The target was the transcriptional antiterminator Rof, from the Bacteroidota/Chlorobiota group.

Target sequence: MSDSYRPIDCSLYDHYEAWATLRTVVHLEHVSEDGTPQASEGRIVDLFLRGKEEWLRLDDDTEVRLDRIRSARGIPDASSR

Starting nanobody, numbered sequentially along the chain: QVQLVESGGGLVQAGGSLRLSCAASGAESSLSLMTWFRQAPGKEREFVAAVDLPGGSTTYLPSVKGRFTISRDNAKNTVYLQMSSLKPEDTAVYYCGGLGSDPDNGKVLFLYWGQGTQVTVSS

The predicted pose of the binder on its target:
């Protein structure tokens, strides 16, 4: 049995993929590479792998590594996004 | 703090229909995405369907598109999966999932799961 993945990580990836497909505006609280807290908001336009690392890209071209996300929620679809 | 409880599973013949329910208790505002996954014996869990707040857009696993419908009753905090034209390959434990943040503790990311409900489709 390979321990290179965690079941929660796979399921969480699928939830982000569902958000991307639904074009939901998401609010993310995450950390940058150096550990600095950041917040980003937008629609997920891509989910991709960089090596074994799972990443998302927002519609403003912000890229976030999924393991660096500390909190995530969908924002109700207000018309002005 | 959010709990999800599935119901509505059972034994049904191929071609039949079944409606699963997922009742959410706790803060409704902490959930942004409600989902259904399924897991057949010896297989990985598989995404089935999702609906975003507030009962808006839906998306489906391609093999169930056109046969399954996910919907939400906002007044009851309940998500449904209407399953039609069931096939033996739909046999699995179906899990309700919810993605949200705990509002009491600064929006910590949570993926909530129910206990699962068995769906068995016989020929």
């Amino acid at each position: 049995m390979s321990d290179s993945y965690r079941p929660i990580d796979c399921s969480l990836y699928d939830h982000y993929e569902a958000w991307a497909t639904l074009r939901t505006v998401v609010h993310l609280e995450h950390v940058s590479e150096d550990g600095t807290p950041q917040a980003s908001e937008g629609r997920i336009v891509d989910l991709f792998l960089r090596g074994k690392e799972e990443w998302l890209r927002l519609d403003d071209d912000t890229e976030v590594r999924l393991d660096r996300i500390r909190s995530a929620r969908g924002i109700p679809d207000a018309s002005s996004r | 703090q959010v709990q999800l409880v599935e119901s509505g599973g059972g034994l049904v013949q191929a071609g039949g229909s079944l409606r699963l329910s997922c009742a959410a208790s706790g803060a409704e505002s902490s959930l942004s995405l409600m989902t259904w996954f399924r897991q057949a014996p010896g297989k990985e869990r598989e995404f089935v369907a999702a609906v975003d707040l507030p009962g808006g857009s839906t998306t489906y696993l391609p093999s169930v598109k056109g046969r399954f419908t996910i919907s939400r009753d906002n007044a009851k905090n309940t998500v449904y999966l209407q399953m039609s034209s069931l096939k033996p390959e739909d046999t699995a434990v179906y899990y309700c999932g919810g993605l949200g943040s705990d509002p009491d503790n600064g929006k910590v990311l949570f993926l909530y799961w129910g206990q699962g409900t068995q769906v068995t489709v016989s020929s």

Every structure and outcome here was computed, so the verdicts reflect predictions rather than measured affinities.

The first trial made Thr58Trp in the binder's CDR2, where the threonine only grazed the target's Leu22. What the mutation produced was weaker predicted binding, and the starting design stayed on as the current lead. The variant could not be placed on Rof with confidence, leaving no reliable contacts to inspect. A bulky indole may simply have been hard to accommodate in place of a small threonine.

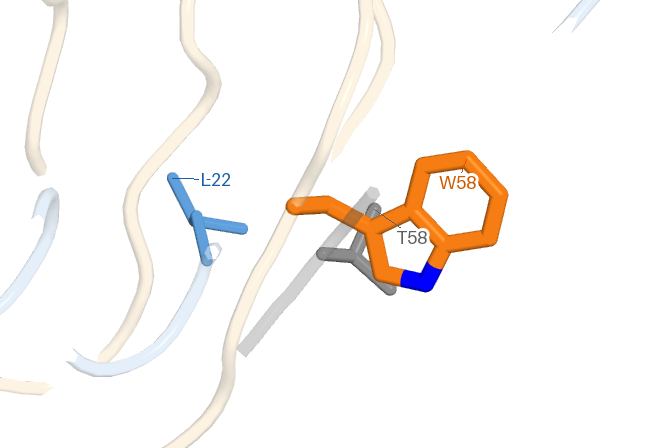
Thr58Trp beside the target's Leu22, with the old side chain in gray, the new one in orange and the target in blue. These views use one predicted model apiece and draw its polar contacts as dashes; the text counts only contacts that most of the models share.

Trial 2 made Lys107Ser in CDR3, replacing a lysine that brushed the target's Arg70. The prediction flagged it as making little difference to affinity, and it was not kept. The serine lightly touched Rof's Arg70 and Ser71, suggesting that neither side chain contributed much to the interface.

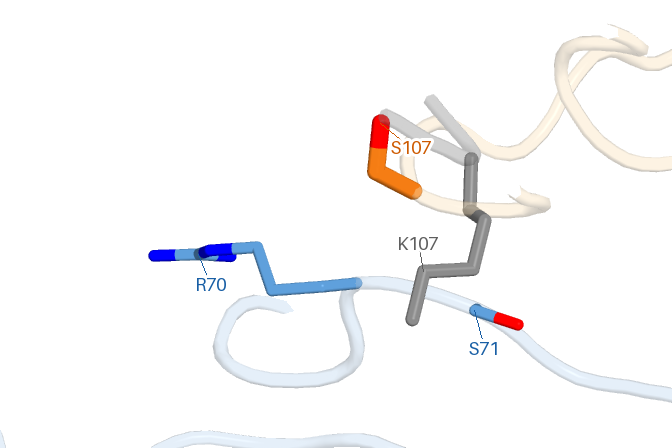
Lys107Ser near the target's Arg70 and Ser71, with the old binder laid onto the new pose.

Trial 3 paired Leu33Met in CDR1 with Leu109Ile in CDR3. Leu33 rested against the target's His15 and Trp19. Leu109 contacted the target's Leu12, Ser71 and Ala72, and shared a backbone-to-backbone hydrogen bond with Arg70. The pair seemed to help predicted binding, and this variant became the current lead.

Met33 kept both helix contacts and added Rof's Ala18. Ile109 held on to the hydrogen bond, Leu12 and Ala72, while trading packing against Ser71 for Arg70. Elsewhere, the binder's Phe47 gained contact with the target's Asp14, and Thr59 lost touch with the target's Thr21. Both swaps preserved hydrophobic character, so a closer match in shape was the likely benefit, though this trial could not divide the credit.

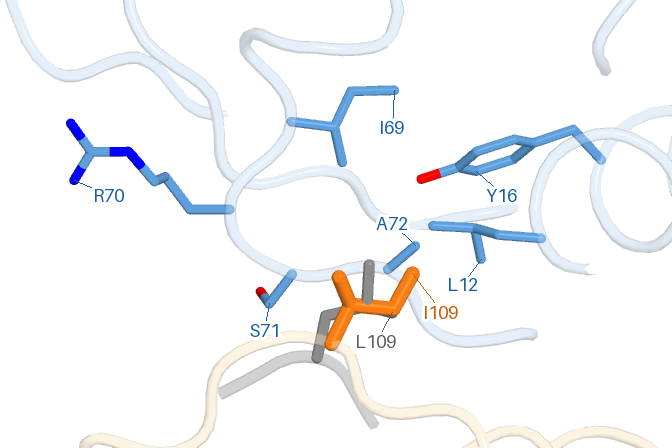
Leu109Ile among the target's Leu12, Tyr16 and Ile69 through Ala72.

Trial 4 combined Thr59Ile in CDR2 with Ile109Tyr. Thr59 lay against the target's Ala18 and Leu22, while Ile109 bridged Leu12 on Rof's helix and Arg70 and Ala72 on its strand. What the combination produced was far weaker predicted binding. No trustworthy arrangement of the complex emerged. Tyrosine may have been too large for the space between helix and strand, but either mutation could have been responsible.

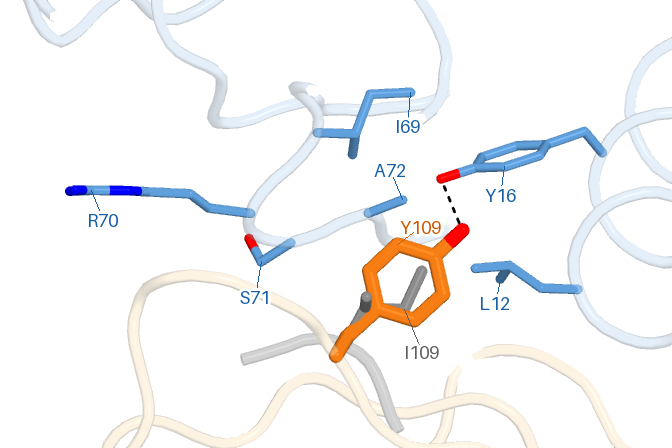
Ile109Tyr with the target's Leu12, Tyr16 and Ile69 through Ala72.

Trial 5 made Thr59Glu alone, at the same threonine beside the target's Ala18 and Leu22. It was flagged for a large predicted loss of affinity. The binder's position became uncertain, plausibly because a charged carboxylate would have to shed water against two nonpolar side chains that offered nothing in return.

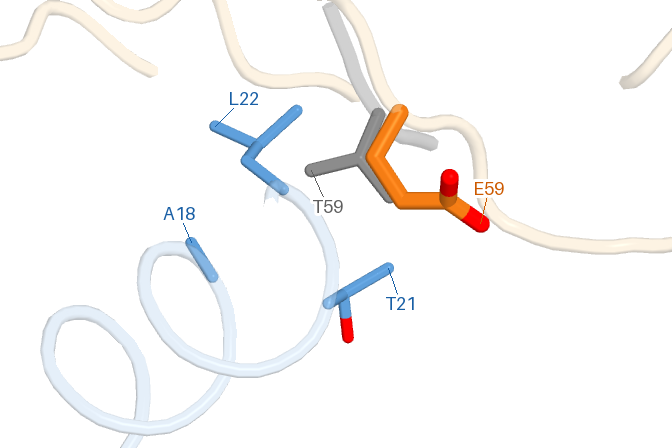
Thr59Glu facing the target's Ala18, Thr21 and Leu22.

Trial 6 made Ile109Leu, restoring the original residue where isoleucine touched the target's Leu12, Arg70 and Ala72. The reversal seemed to hurt modelled binding, so isoleucine stayed. Leucine kept the backbone hydrogen bond but leaned on Ser71 instead of Arg70, and the binder's Asp52 stopped packing against Rof's Thr24. With Met33 unchanged, this isolated a benefit from Ile109, perhaps because branching nearer the backbone suited a residue paired with a strand.

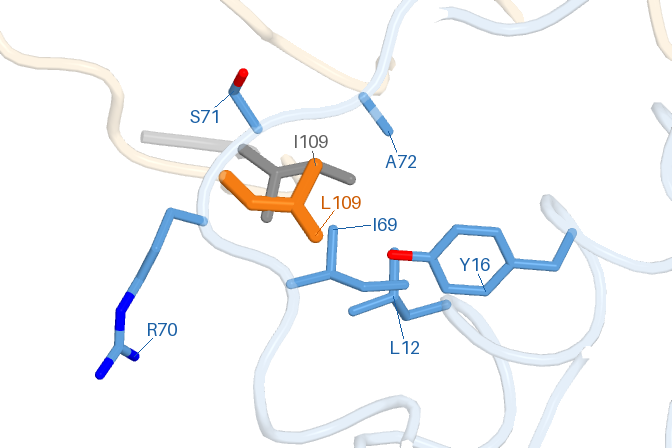
Ile109Leu amid the target's Leu12, Tyr16 and Ile69 through Ala72.

Trial 7 made Leu111Met in CDR3, where the leucine covered Ser11, Leu12 and His15 on the target's helix. What this produced was much weaker predicted binding, without a dependable model of the complex. Methionine is also hydrophobic, so the loss suggested that this spot needed the compact, branched shape of leucine too.

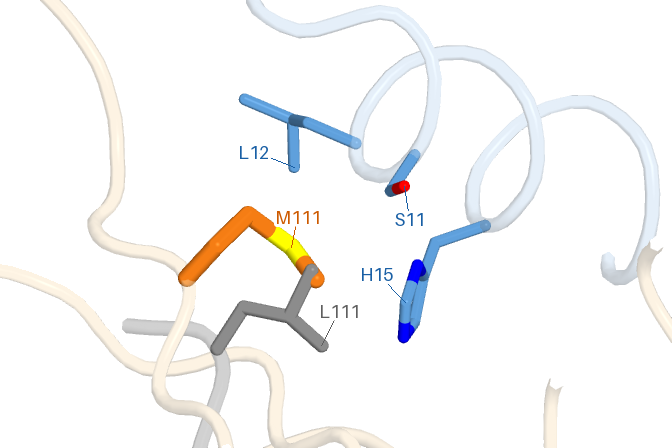
Leu111Met against the target's Ser11, Leu12 and His15.

Trial 8 made Met33Ser, shortening the CDR1 side chain that spanned the target's His15, Ala18 and Trp19. The flag here was a steep drop in predicted affinity. Although the new contacts could not be established, a small, polar serine probably left this largely aromatic patch uncovered.

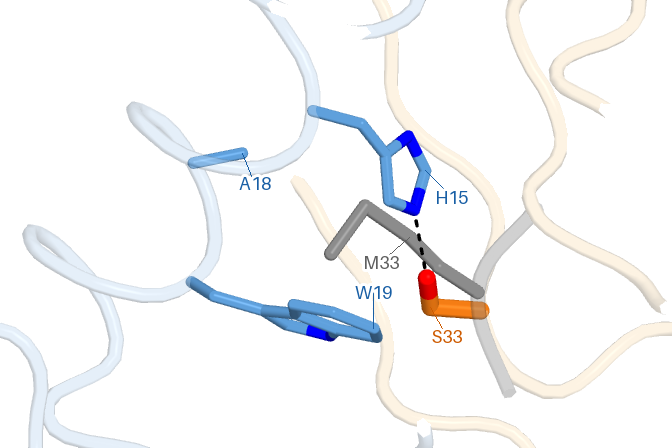
Met33Ser beside the target's His15, Ala18 and Trp19.

Trial 9 joined Asp52Asn in CDR2 with Leu99Thr in CDR3. Asp52 touched the target's Leu22 and Thr24, hydrogen bonding to the latter, and Leu99 sat against its His15 and Trp19. Together the mutations seemed to hurt predicted binding badly, and the binder found no convincing placement. An altered hydrogen bond or reduced hydrophobic cover could each have explained it.

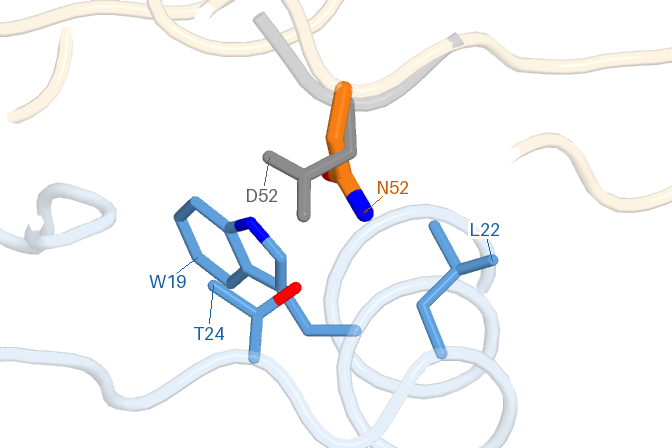
Asp52Asn near the target's Trp19, Leu22 and Thr24, with the variant laid onto the earlier design's pose.

Trial 10 made Asp52Gly by itself, removing the side chain that hydrogen bonded to the target's Thr24. What came of it was far weaker computed binding and an unreliable structure. That pointed to a need for the aspartate's polar contact, though glycine might also have loosened CDR2.

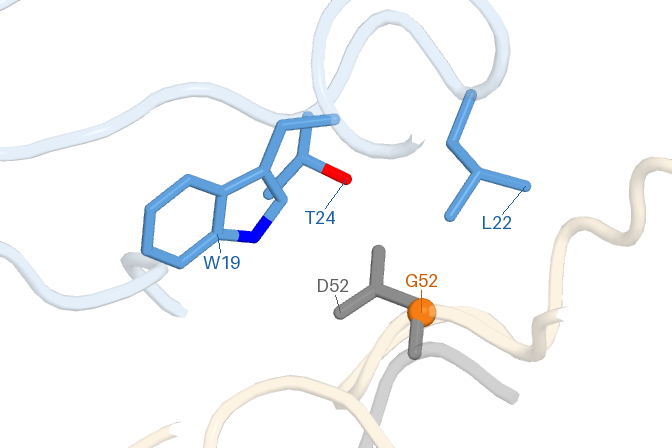
Asp52Gly with the target's Trp19, Leu22 and Thr24.

Trial 11 made Lys107Gly, at a lysine that just skimmed the target's Ser71 in the current lead. It was flagged for a predicted affinity gain and carried forward. Glycine made only glancing contact with Rof's Arg70 and Ser71, so the contacts did not explain the gain. Since serine had removed the same charge to little effect in the starting design, glycine's backbone freedom may have been what helped CDR3 settle.

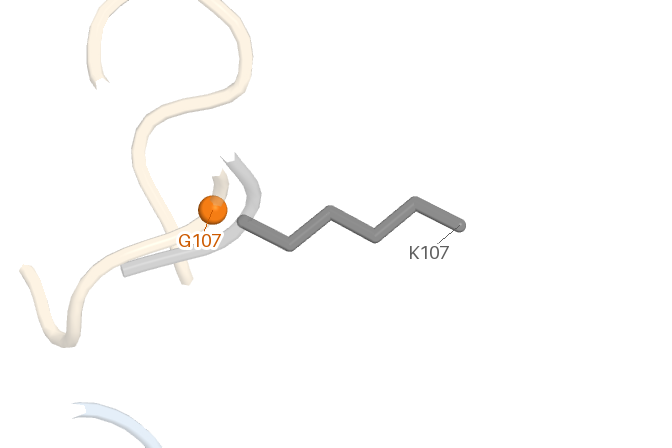
Lys107Gly, with no target residue close enough to be drawn.

Trial 12 combined Ser32Tyr in CDR1 with Ile109Leu. Ser32 lay against the target's Trp19 and Arg73, and Ile109 by now reached its Leu12, Tyr16, Arg70, Ser71 and Ala72. The combination appeared to damage predicted binding severely, leaving the binding geometry in doubt. Ile109Leu had already been a setback alone, and tyrosine may have added crowding, but its share was not tested separately.

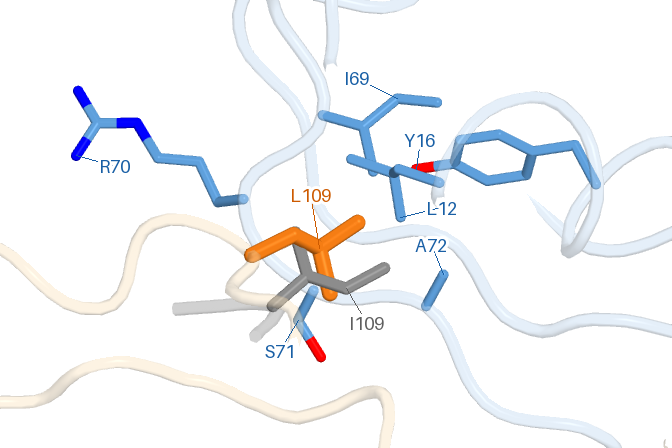
Ile109Leu alongside the target's Leu12, Tyr16 and Ile69 through Ala72.

Trial 13 made Met33Phe, putting a ring where methionine met the target's His15, Ala18 and Trp19. What the swap produced was much weaker predicted binding, with no credible docking arrangement. Taken with the serine result, this suggested a site that needed hydrophobic bulk but could not accept a broad, rigid ring.

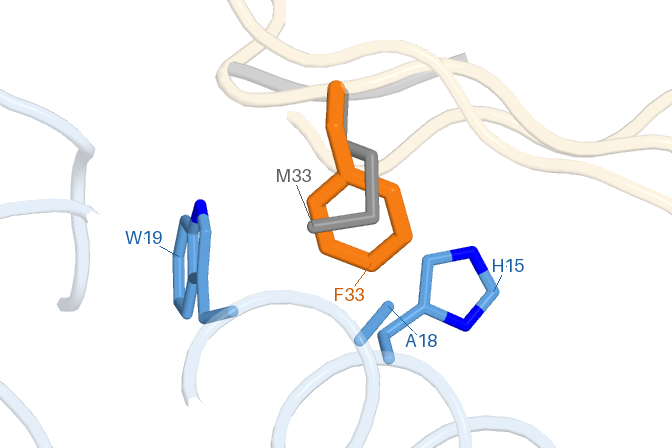
Met33Phe by the target's His15, Ala18 and Trp19, with the variant laid onto the earlier design's pose.

Trial 14 made Pro54Val in CDR2, where the proline rested on Gly74 and Pro76 in a target loop. The prediction flagged a gain in affinity, and Val54 joined the current lead. Valine retained both contacts and added Rof's Ile75. Its branched, nonpolar side chain probably covered the loop more fully, and releasing proline's backbone constraint may also have helped.

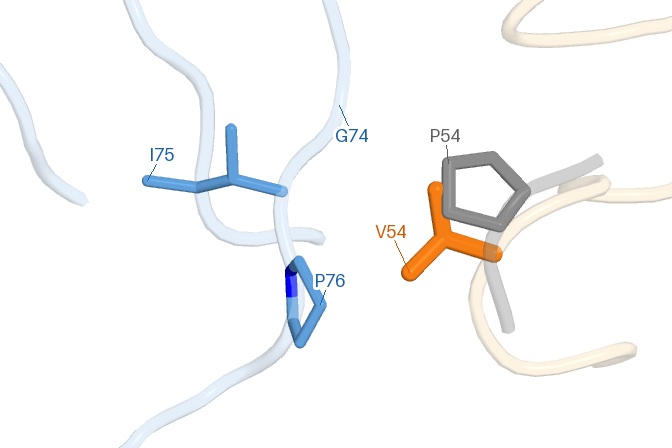
Pro54Val against the target's Gly74, Ile75 and Pro76.

Trial 15 made Ser57Val, at a CDR2 serine on the fringe of the target's Leu22. The mutation seemed to hurt predicted binding and was dropped. Valine actually packed more closely against Leu22, so the contacts did not account for the loss. Serine may have better suited the loop's shape or its exposure to water.

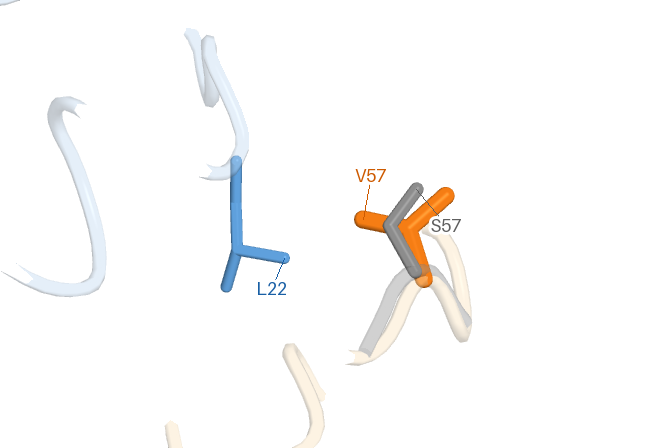
Ser57Val next to the target's Leu22.

Trial 16 paired Ile109Leu with Leu111Ala. Ile109 linked the target's Leu12 and Tyr16 with its strand, and Leu111 covered its Ser11, Leu12 and His15. What the two produced was far weaker modelled binding.

The binder shifted on Rof. Leu109 picked up the target's Ile69 but lost Tyr16 and Ala72, and Ala111 did not reach His15. Met33 came away from Rof's His15 and Ala18, while Ser32 lost its hydrogen bond to the backbone of Rof's Gly74. New contacts, including a salt bridge from the binder's Arg45 to the target's Asp14, did not make up the difference. The two CDR3 side chains may jointly have helped hold the whole interface in register.

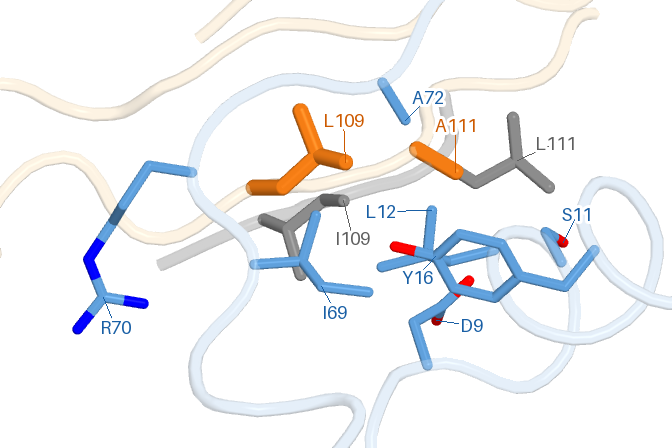
Ile109Leu and Leu111Ala near target residues including Ser11, Leu12, Tyr16 and Arg70, with the old binder laid onto the new pose.

Trial 17 repeated Leu111Met, now with Gly107 and Val54 present and the leucine still on the target's Ser11, Leu12 and His15. It was flagged for a predicted affinity loss, though a smaller one than before. Methionine kept Ser11 and Leu12 but reached Rof's Asp9 instead of His15. Leaving a ring for a charged neighbor was probably a poor trade for a nonpolar side chain.

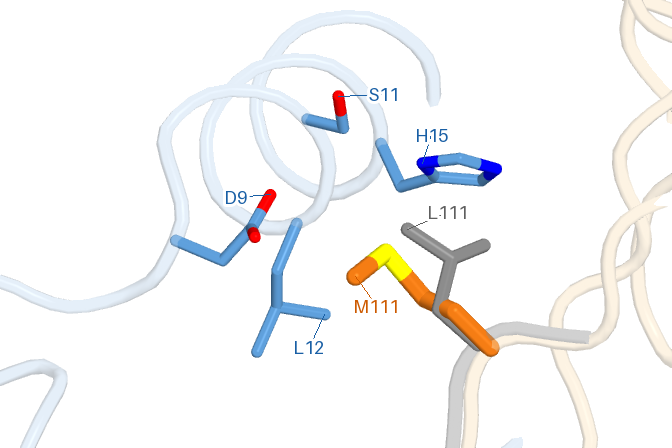
Leu111Met with the target's Asp9, Ser11, Leu12 and His15.

Trial 18 made Leu111Ile, moving the branch point of the side chain on that same helix patch. The change seemed not to matter for predicted binding, and leucine stayed. Isoleucine preserved the contacts with the target's Ser11, Leu12 and His15, supporting the idea that either branched isomer could fill the site.

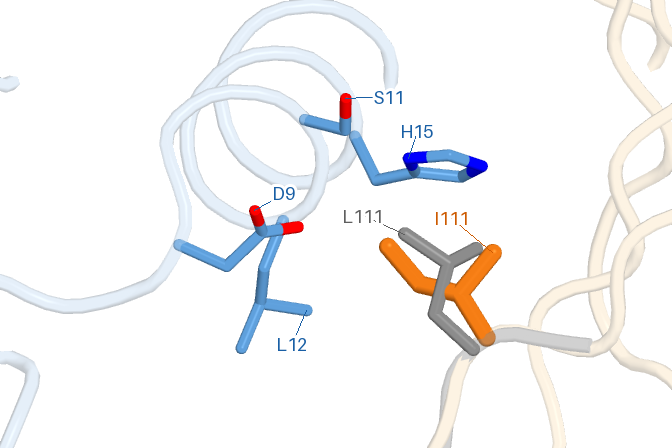
Leu111Ile beside the target's Asp9, Ser11, Leu12 and His15.

Trial 19 combined Ser32Ala with Asp52Thr. Ser32 hydrogen bonded to the backbone of the target's Gly74, and Asp52 to the target's Thr24. What these mutations produced was much weaker predicted binding, with no well-defined complex. Alanine lacks a hydroxyl and threonine lacks aspartate's reach and charge, so both bonds may have gone, although the effects could not be separated.

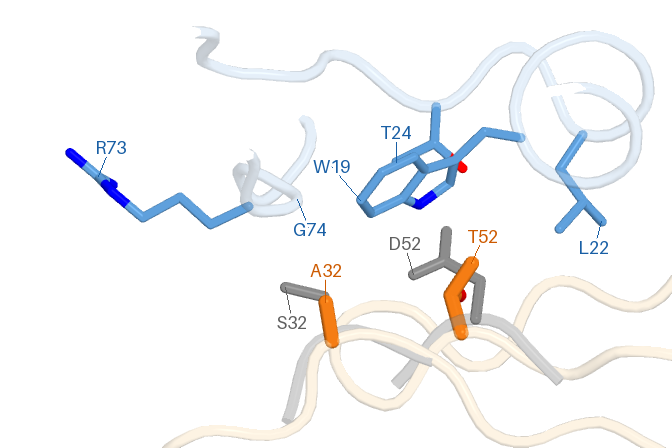
Ser32Ala and Asp52Thr among the target's Trp19, Leu22, Thr24, Arg73 and Gly74.

The best design overall came from trial 14 and carried Leu33Met, Pro54Val, Lys107Gly and Leu109Ile. It ranked far above the start, with a confidently predicted interface.

Final sequence: QVQLVESGGGLVQAGGSLRLSCAASGAESSLSMMTWFRQAPGKEREFVAAVDLVGGSTTYLPSVKGRFTISRDNAKNTVYLQMSSLKPEDTAVYYCGGLGSDPDNGGVIFLYWGQGTQVTVSS

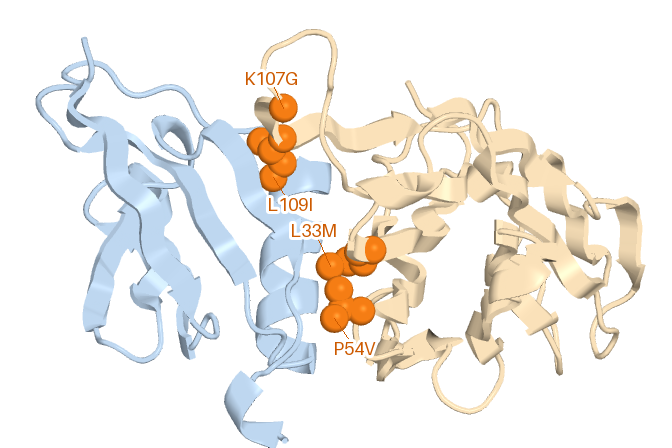
The whole final complex, with the target in pale blue, the binder in pale orange and the side chains that differ from the start as orange spheres.

Against Rof, the predictions favored closely fitted hydrophobic cover along the target's helix from Ser11 to Leu22. On the binder, that meant flexible methionine at 33 and branched leucine or isoleucine at 111, both reaching the target's His15. The binder's Thr35, Phe37 and Leu99 also gathered around that histidine, with Phe47, Thr59 and Trp113 extending the coverage. Where Rof's helix met its strand, the preference was for isoleucine at 109, its backbone bonded to the target's Arg70. Valine at 54 suited the target's Gly74 to Pro76 loop, and glycine was favored at 107 despite scant contact. The predictions also supported keeping the binder's Asp52 and, less certainly, Ser32 as hydrogen bond partners.

The changes they disfavored were serine or phenylalanine at binder position 33, glutamate at 59, methionine at 111, leucine at 109, removal of the side chain at 52, and added hydrophobic bulk at 57 or 58. Across these positions, predicted binding depended more on a side chain's shape and fit than on how hydrophobic it was.